# Side-chain replacements in an antibody Fv designed against a JAB domain-containing protein

The starting design is an antibody Fv that sits with its heavy-chain loops against a JAB domain-containing protein from Burkholderiales. All structures and binding effects described here are computed, and none is measured.

Target sequence: MKSLEFGVGLWSALMGDLHHRGQGRRESGAFLLGRVTDTAKVVYDWLTYDELDPQSLKYPIVRLDSSAFAHLWEGCATRQLEVVADIHTHPHGPAQSRSDRAYPMIALTGHIALIAPNFARGPVMPKDISFNVYQGEGRWHSYYRSDAAALIKIL

Starting design: VH: EVQLVESGGGLVQPGGSLRLSCAASGFTLGNYFMNWVRQAPGKGLEWVANISFFGKVKYYVDSVRGRFTISRDNAKNSLYLQMNSLRAEDTAVYYCARDPVIPNFSGFGTLDYWGQGTLVTVSS VL: DIQMTQSPSTLSASVGDRVTITCRASQSINSNLAWYQQKPRKAPKLLIYKASILQSGVPSRFSGSGSGTEFTLTISSLQPDDFATYYCQQAYSVRLTFGGGTKVEIK

Computed backbone of the complex, before any changes:
């Protein structure tokens, strides 16, 4: 399992952006964009769900249409980036809901989905999130607390 | 035919504000991290700020943090620097510069193309 | 921040001379170092990145070496077009820093 890697200040900026977009009362989310090395998935930037689809914050289940995904994939291809994870926020705890488990944003084995608690109201540290790895066929391996923190490196 | 053209420099009193623009042509600005670098008269180069592909990540040299804001509009192929609370020590030529963020190398800040610069003079 | 110390600050040389400029980082930056050339009232021009890789269009008389904390720019046979100021810059941290510059002057 390769860890996710965030440069100086990126983790805090991500949490702040997610909280701002949710306005402390709505779930928000983003695709984390980066590059894969031998040892890590390095996050360089992100695109939020509401940037890809302005209606995405109105519904309890985020569903992006084909044009939003086309935008995402084009943005990645032209910059030699990959979607290295997605992240979204929950009102309270970081565990996946039934909907999160049933409807992954990207349904590929090995895809990483992060969940931040408390609408990402700061401070949120890696130990506070869940780190969820898709196994296919609706199955997930989930990591919490120190196990989740061990998979996220902040430089 | 890559071009970066800075504008918006001029003479301003201490405490004043200026907004610098950098217009890109011959390439897609959104495919690069973008930087502002300044050079005081007769002095060396000093990095000021940078901004990621989609504008989510911004860093500033400590002397300008809280006073300067870097931004970009990829649809207009343009980069900006809002400079508030200007001080005499901000007097410099300001360059915009692009960073391709070279694949397969861990590192940032290779500035492969620079604009001609725009002069900001902060004086009473 | 990573401090870059460049030496010498000024260097007098003649056409044809071998010129060596050194740059020291306050911590290891692996090979993440760039060199720039700047002529009076002109923007800097990238010469070398990743310590030793020549930028396209840069004459082969320029070379770079080093890793970790010690780096060198060499001009094997100085030409009239090479009288300029040279800057090193670490490209390891997203918060960039430059050396103080080396002015290469005609002797």
């Amino acid at each position: 399992m390769k860890s996710l890697e965030f440069g100086v200040g990126l983790w805090s900026a991500l949490m702040g952006d997610l909280h701002h977009r949710g306005q402390g009362r709505r779930e928000s989310g983003a695709f984390l964009l980066g590059r894969v090395t031998d040892t890590a998935k390095v996050v360089y930037d992100w695109l939020t769900y509401d940037e890809l689809d302005p209606q995405s914050l109105k519904y309890p289940i985020v569903r992006l249409d084909s044009s939003a995904f086309a935008h995402l994939w084009e943005g990645c291809a032209t910059r030699q980036l990959e979607v290295v994870a997605d992240i979204h926020t929950h009102p309270h705890g970081p565990a996946q809901s039934r909907s999160d488990r049933a409807y992954p944003m990207i349904a590929l084995t090995g895809h990483i989905a992060l969940i931040a608690p408390n609408f990402a109201r700061g401070p949120v540290m890696p130990k506070d999130i869940s780190f969820n790895v898709y196994q296919g066929e609706g199955r997930w391996h989930s990591y919490y607390r120190s196990d989740a923190a061990a998979l996220i490196k902040i430089l | 035919e890559v071009q970066l053209v800075e504008s918006g420099g001029g003479l301003v009193q201490p405490g004043g504000s200026l907004r610098l623009s950098c217009a890109a042509s011959g390439f897609t600005l959104g495919n690069y991290f973008m930087n502002w670098v300044r050079q005081a008269p007769g002095k060396g180069l000093e990095w000021v700020a940078n901004i990621s592909f989609f504008g989510k990540v911004k860093y500033y040299v400590d002397s300008v943090r809280g006073r300067f804001t870097i931004s970009r509009d990829n649809a207009k192929n343009s980069l900006y620097l809002q400079m508030n609370s200007l001080r005499a020590e901000d007097t410099a030529v300001y360059y915009c510069a692009r960073d391709p963020v070279i694949p397969n190398f861990s590192g940032f800040g290779t500035l492969d193309y620079w604009g001609q610069g725009t002069l900001v003079t902060v004086s009473s | 921040d990573i401090q870059m110390t460049q030496s010498p600050s000024t260097l007098s040389a003649s056409v044809g001379d071998r010129v060596t400029i050194t740059c020291r980082a306050s911590q290891s930056i692996n090979s993440n170092l760039a060199w720039y050339q700047q002529k009076p009232r002109k923007a800097p021009k990238l010469l070398i990145y990743k310590a030793s890789i020549l930028q396209s269009g840069v004459p082969s008389r320029f070379s770079g070496s080093g890793s970790g904390t010690e780096f060198t720019l060499t001009i094997s046979s100085l030409q009239p077009d090479d009288f300029a100021t040279y800057y090193c810059q670490q490209a390891y941290s997203v918060r960039l820093t430059f050396g103080g510059g080396t002015k290469v002057e005609i002797k």

Numbering runs sequentially along each chain, not by an antibody scheme, and binder residues are marked heavy or light.

CDR-H2 lies against the target strand spanning Y44 to T48. Heavy S52 and the backbones of heavy F53 and F54 hydrogen-bond to target D45, while heavy K56 pairs with target E51. Heavy V57 and Y59 rest on target L10. CDR-H1 meets target R79 in a helix, and CDR-H3 reaches target R35 and Y44. Each mutant is made from the working design, the best one so far, and compared with it.

## 1. Heavy F53→L/F108→Y

Heavy F53 in CDR-H2 lies against target R79 and L81, and heavy F108 in CDR-H3 against target Y44. Owing to these replacements, the complex is predicted to weaken greatly, and the starting design is kept. No reliable pose emerges. The smaller leucine or the added hydroxyl could be responsible, and the two cannot be separated here.

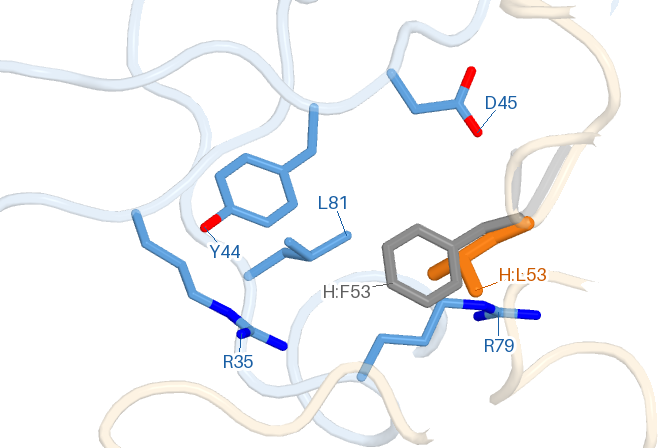
Heavy F53→L overlaid on the earlier pose near target D45, R79 and L81, with the old side chain gray, the new one orange and target residues blue. Each close-up shows one of several predicted models, with close polar atoms joined by dashes; a bond that most other predictions lack is treated as absent in the text.

## 2. Heavy F105→L/light N30→S

Heavy F105 in CDR-H3 only grazes target Y44, and light N30 in CDR-L1 has no lasting contact. Predicted binding holds steady versus the working design, and neither replacement is kept. Leucine also grazes Y44, and serine stays clear of the target. Heavy S52 gains packing against target D45, while heavy N31 loses it against target R79. Both replaced positions appear peripheral.

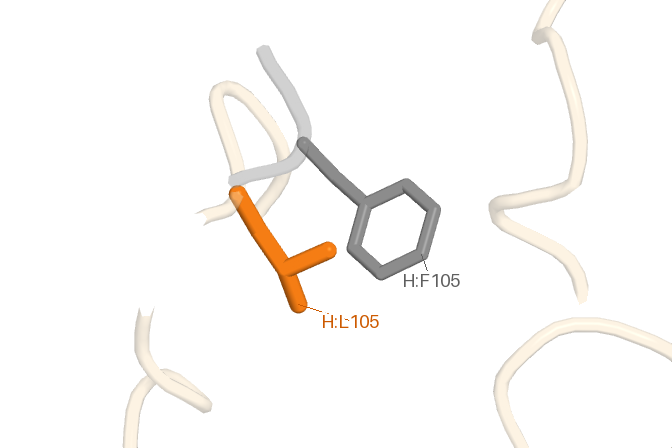
Heavy F105→L, with no target residue near enough to draw.

## 3. Heavy I102→E/P103→D

These CDR-H3 residues both brush target R35, and heavy P103 also brushes target Q80. The modelled interface after the replacements is plausibly less stable, so they are dropped. Both acids skim target R35 without forming a salt bridge, and heavy N31 loses its packing against target R79. The cost may come from partly desolvating unpaired charges or from losing proline's rigidity.

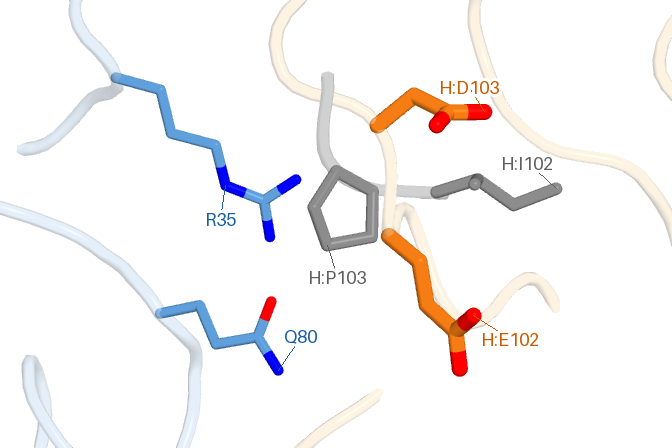
Heavy I102→E/P103→D beside target R35 and Q80.

## 4. Heavy K56→S/V101→F

Heavy K56 in CDR-H2 forms a salt bridge with target E51 and contacts target D45 and W46, but sits near the like charge of target R21. Heavy V101 in CDR-H3 rests on target Y44 and hydrogen-bonds through its backbone to target R35. With both replaced, the complex is predicted to stay about as stable as before, and the working design stands.

Serine keeps the hydrogen bond to the target W46 backbone, shedding both the salt bridge and the repulsion. Phenylalanine adds packing against target R35. These gains and losses may cancel.

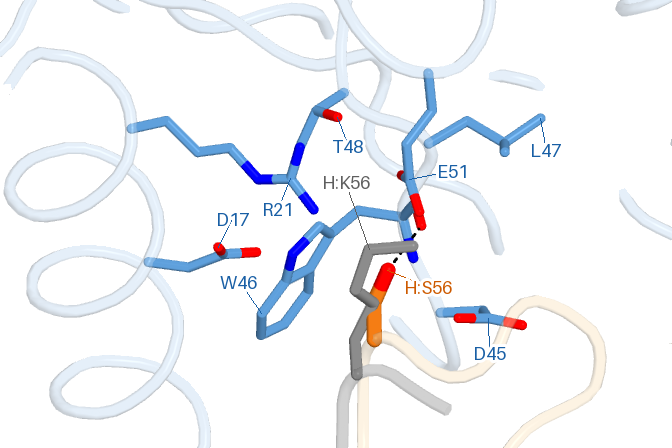
Heavy K56→S among target R21, D45, W46 and E51.

## 5. Heavy F53→D/G55→R

Heavy F53 covers target R79 and L81, while heavy G55, also in CDR-H2, lightly touches target D45. Predicted binding deteriorates sharply versus the working design, and the pair is discarded. The mutant cannot be placed with confidence. Aspartate may be a poor neighbour for nonpolar L81 and acidic D45 on the target, and arginine may strain a turn that glycine allows.

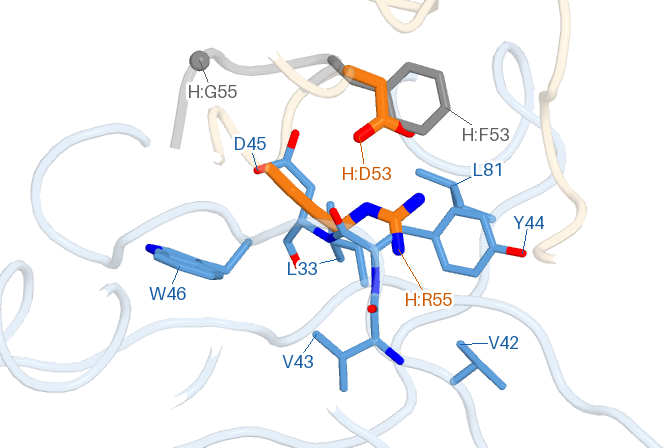
Heavy F53→D/G55→R overlaid on the earlier pose near target Y44, D45, W46 and L81.

## 6. Heavy F54→Y/K56→Y

Heavy F54 nestles among target L33, D45, L47 and R79, and heavy K56 supplies the salt bridge to target E51. The interface after these CDR-H2 replacements is predicted to be far less stable, and neither is retained. With no dependable pose, the cause is conjecture: a hydroxyl may fit badly beside the leucines, or a bulky neutral ring may substitute poorly for lysine.

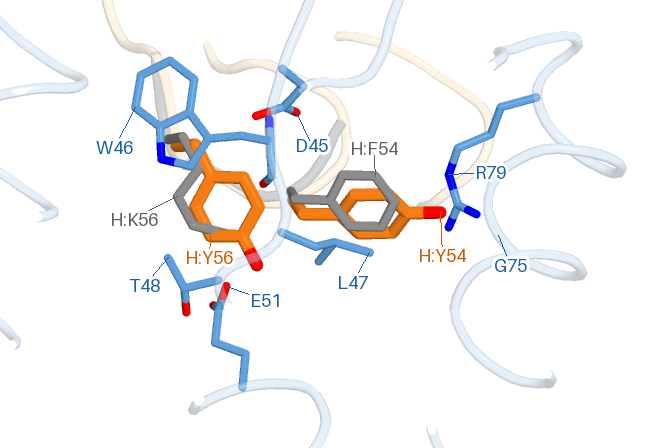
Heavy F54→Y/K56→Y overlaid on the earlier pose near target D45, L47, E51 and R79.

## 7. Heavy N31→L/S52→Q

Heavy N31 in CDR-H1 leans on target R79, and heavy S52 in CDR-H2 hydrogen-bonds to target D45. Owing to the two replacements, the computed complex weakens severely, leaving the working design unchanged. Its geometry is uncertain. Glutamine may be too long to reproduce serine's bond, although the leucine could also contribute.

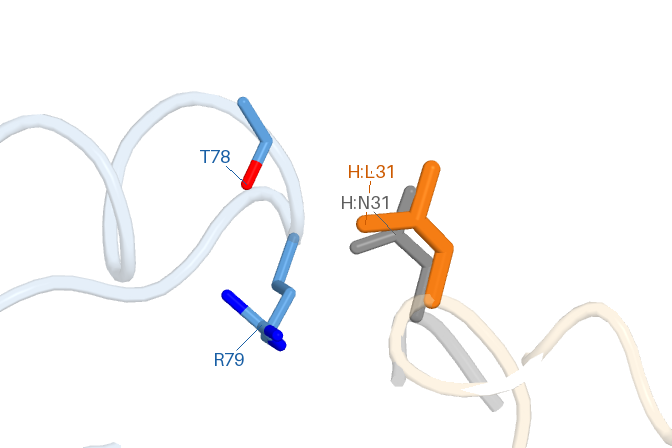
Heavy N31→L beside target T78 and R79.

## 8. Heavy V101→F/F108→P

Both original CDR-H3 side chains lie against target Y44, and the heavy V101 backbone bonds to target R35. Predicted binding improves, and this mutant becomes the working design.

Heavy F101 keeps valine's contacts and adds packing against target R35, as does heavy P103 nearby. Heavy P108 has no persistent contact, and packing lapses between heavy N31 and target R79 and between heavy K56 and target D45. A ring spanning arginine and tyrosine plausibly helps. However, the same phenylalanine gives no net gain in mutant 4, so the accompanying replacement probably matters too.

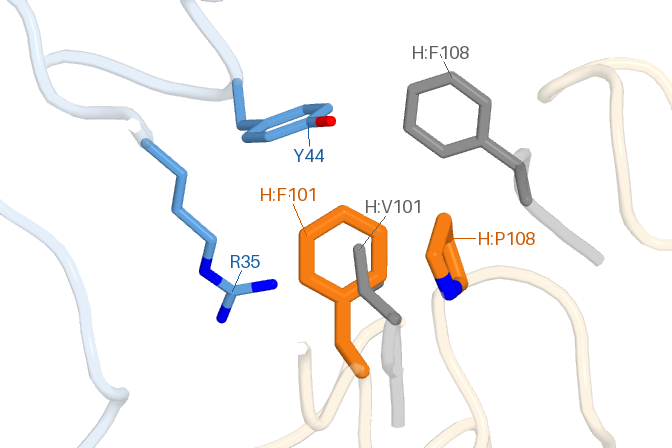
Heavy V101→F/F108→P beside target R35 and Y44.

## 9. Heavy N104→E/F105→L

Neither CDR-H3 residue holds a contact with the target in the working design. The modelled interface after their replacement is plausibly more stable, and both are carried forward. The new side chains also lack lasting contacts, so contacts do not explain the gain. An effect on loop shape or overall charge is possible.

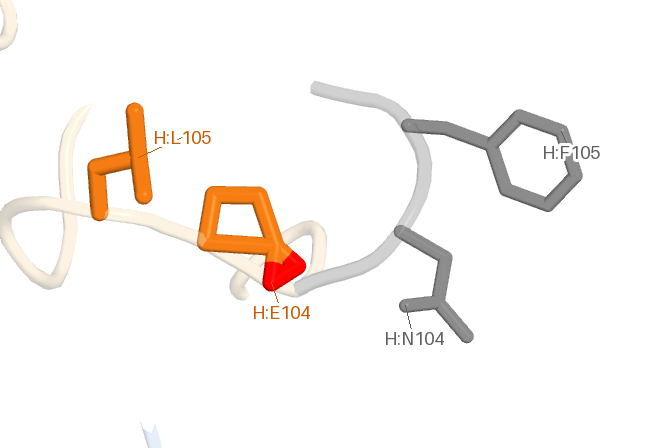
Heavy N104→E/F105→L, with the old binder overlaid on the new pose and no target residue near enough to draw.

## 10. Heavy I102→T/G107→K

In CDR-H3, heavy I102 skims target R35 and heavy G107 skims target Y44. Owing to these replacements, the complex is predicted to strengthen, and both join the working design.

Heavy T102 makes a backbone hydrogen bond to target R35, heavy K107 finds no steady partner, and heavy Y59 regains packing against target V8. Because the new bond uses the backbone, the pair may act by shifting how the loop sits.

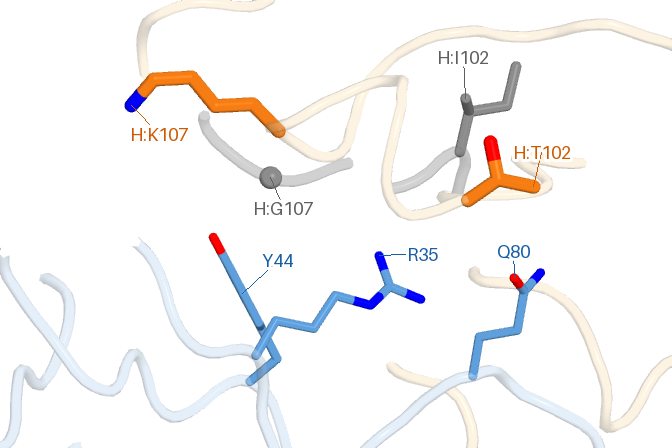
Heavy I102→T/G107→K near target R35, Y44 and Q80.

## 11. Heavy F53→L/F101→V

Heavy F53 rests on target R79 and L81, and heavy F101, here returned to valine, spans target R35 and Y44. Predicted binding deteriorates greatly versus the working design, which is retained. No trustworthy pose results. Removing a ring from both CDR-H2 and CDR-H3 probably reduces packing at two sites at once.

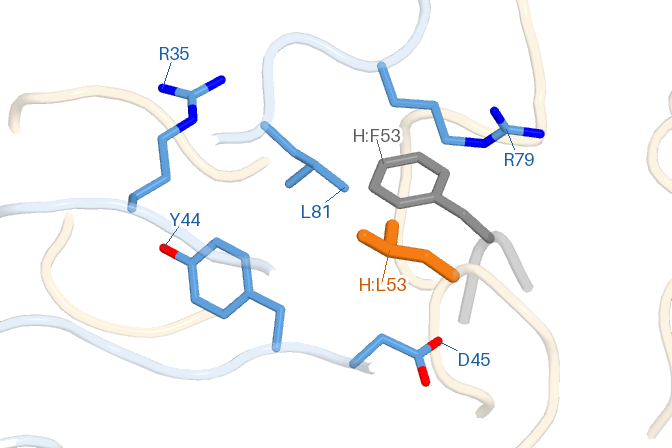
Heavy F53→L near target R35, D45, R79 and L81.

## 12. Heavy T102→Y/P103→K

The heavy T102 backbone bonds to target R35, and heavy P103 lies against target R35 and Q80. The modelled interface after these replacements is plausibly as stable as before, and they are not adopted.

Tyrosine preserves the backbone bond. Lysine gives up target R35 but lies along target Q80 and makes a backbone hydrogen bond to it, while heavy N31 picks up target T78. This edge of CDR-H3 seems able to trade one contact for another.

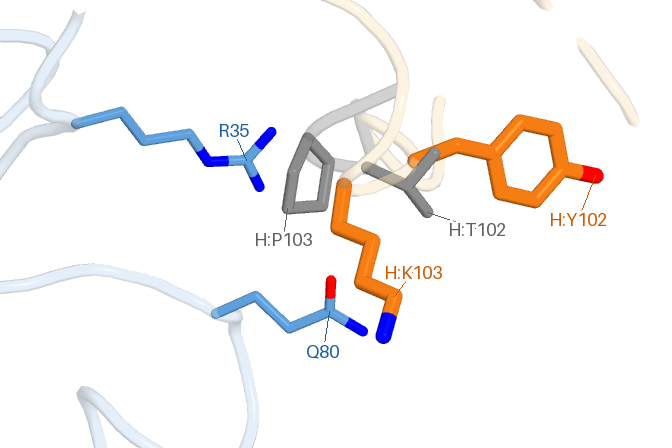
Heavy T102→Y/P103→K beside target R35 and Q80.

## 13. Heavy F54→H/F101→V

Heavy F54 contacts target L33, D45, L47 and R79, and heavy F101 contacts target R35 and Y44. Owing to their replacement, the complex is expected to weaken greatly, and the mutant is set aside. Its placement is unresolved. The smaller, more polar histidine may suit the leucines poorly, as tyrosine may in mutant 6, but the lost CDR-H3 ring could share the blame.

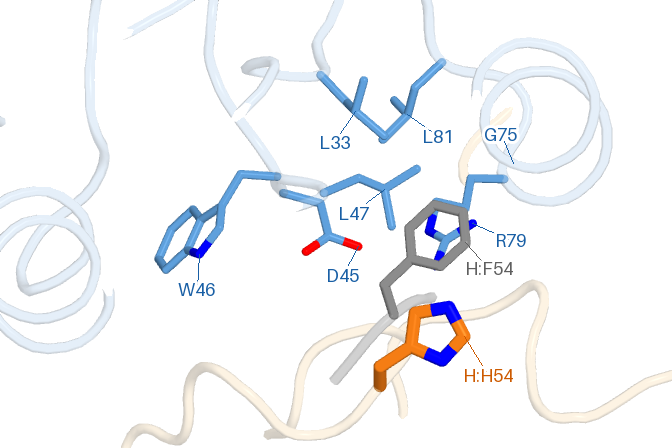
Heavy F54→H among target L33, D45, L47 and R79.

## 14. Heavy F53→L/T102→I

Heavy F53 lies against target R79 and L81 with its backbone bonded to target D45, and the heavy T102 backbone bonds to target R35. Predicted binding deteriorates steeply versus the working design, so both replacements are dropped.

Leucine and isoleucine retain all these contacts. Heavy P103 loses its packing against target R35, while heavy N31 regains target R79. Such modest changes do not explain so large a loss. Leucine may reach the same neighbours without matching the fit of a flat ring.

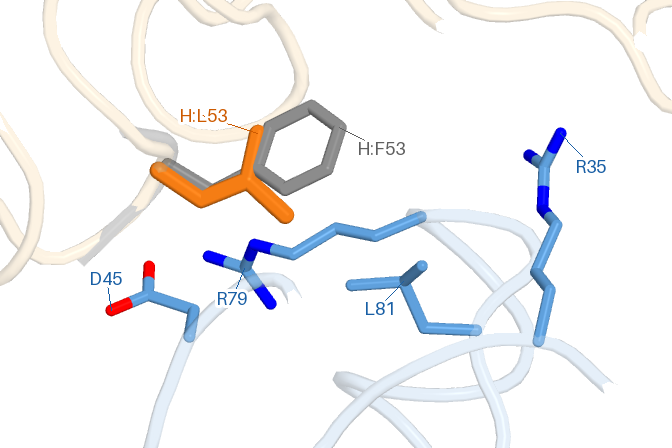
Heavy F53→L beside target R35, D45, R79 and L81.

## 15. Heavy F53→R/T102→E

These replacements put charges at heavy F53, next to target R79 and L81, and at heavy T102, next to target R35. The resulting interface is predicted to be far less stable, and the working design stays. No pose is well defined. Arginine may be repelled by target R79, and the glutamate, also present in mutant 3, may add to the cost.

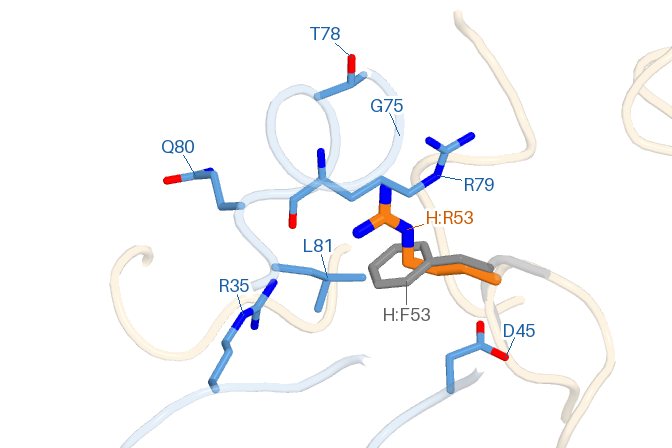
Heavy F53→R overlaid on the earlier pose near target R35, D45, R79 and L81.

## The best design and what the target favors

The best design is mutant 10, which carries heavy V101→F/I102→T/N104→E/F105→L/G107→K/F108→P.

Final design: VH: EVQLVESGGGLVQPGGSLRLSCAASGFTLGNYFMNWVRQAPGKGLEWVANISFFGKVKYYVDSVRGRFTISRDNAKNSLYLQMNSLRAEDTAVYYCARDPFTPELSKPGTLDYWGQGTLVTVSS VL: DIQMTQSPSTLSASVGDRVTITCRASQSINSNLAWYQQKPRKAPKLLIYKASILQSGVPSRFSGSGSGTEFTLTISSLQPDDFATYYCQQAYSVRLTFGGGTKVEIK

Its predicted binding is far better than that of the start, and its interface is modelled with confidence. All its replacements lie in CDR-H3. In the final model, heavy P108 does rest on target Y44, and heavy S106 makes a backbone hydrogen bond to the same residue.

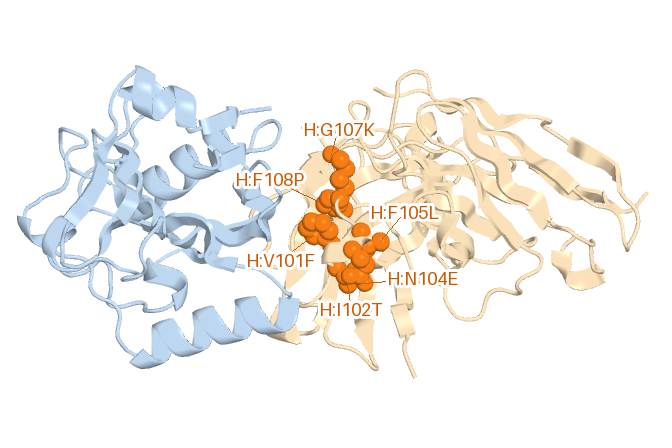
The whole final complex, with the target pale blue, the binder pale orange and side chains that differ from the start as orange spheres.

The predictions favor an unchanged CDR-H2: a small hydrogen-bonding heavy S52 at target D45, heavy F53 against target R79 and L81, and heavy F54 against target L33 and L47. Every mutant altering one of these fares far worse, although each carries a second replacement. Heavy G30, K56, V57 and Y59 extend the interface, and the lysine's salt bridge appears dispensable in at least one combination.

In CDR-H3, the predictions favor a loop that lays an aromatic heavy F101 across target R35 and Y44 and offers them backbone hydrogen bonds. Heavy positions 102 and 103 accept some variety. The changes to avoid, as computed, are paired acids at those two positions, leucine or a charged residue at heavy 53, and more polar rings at heavy 54.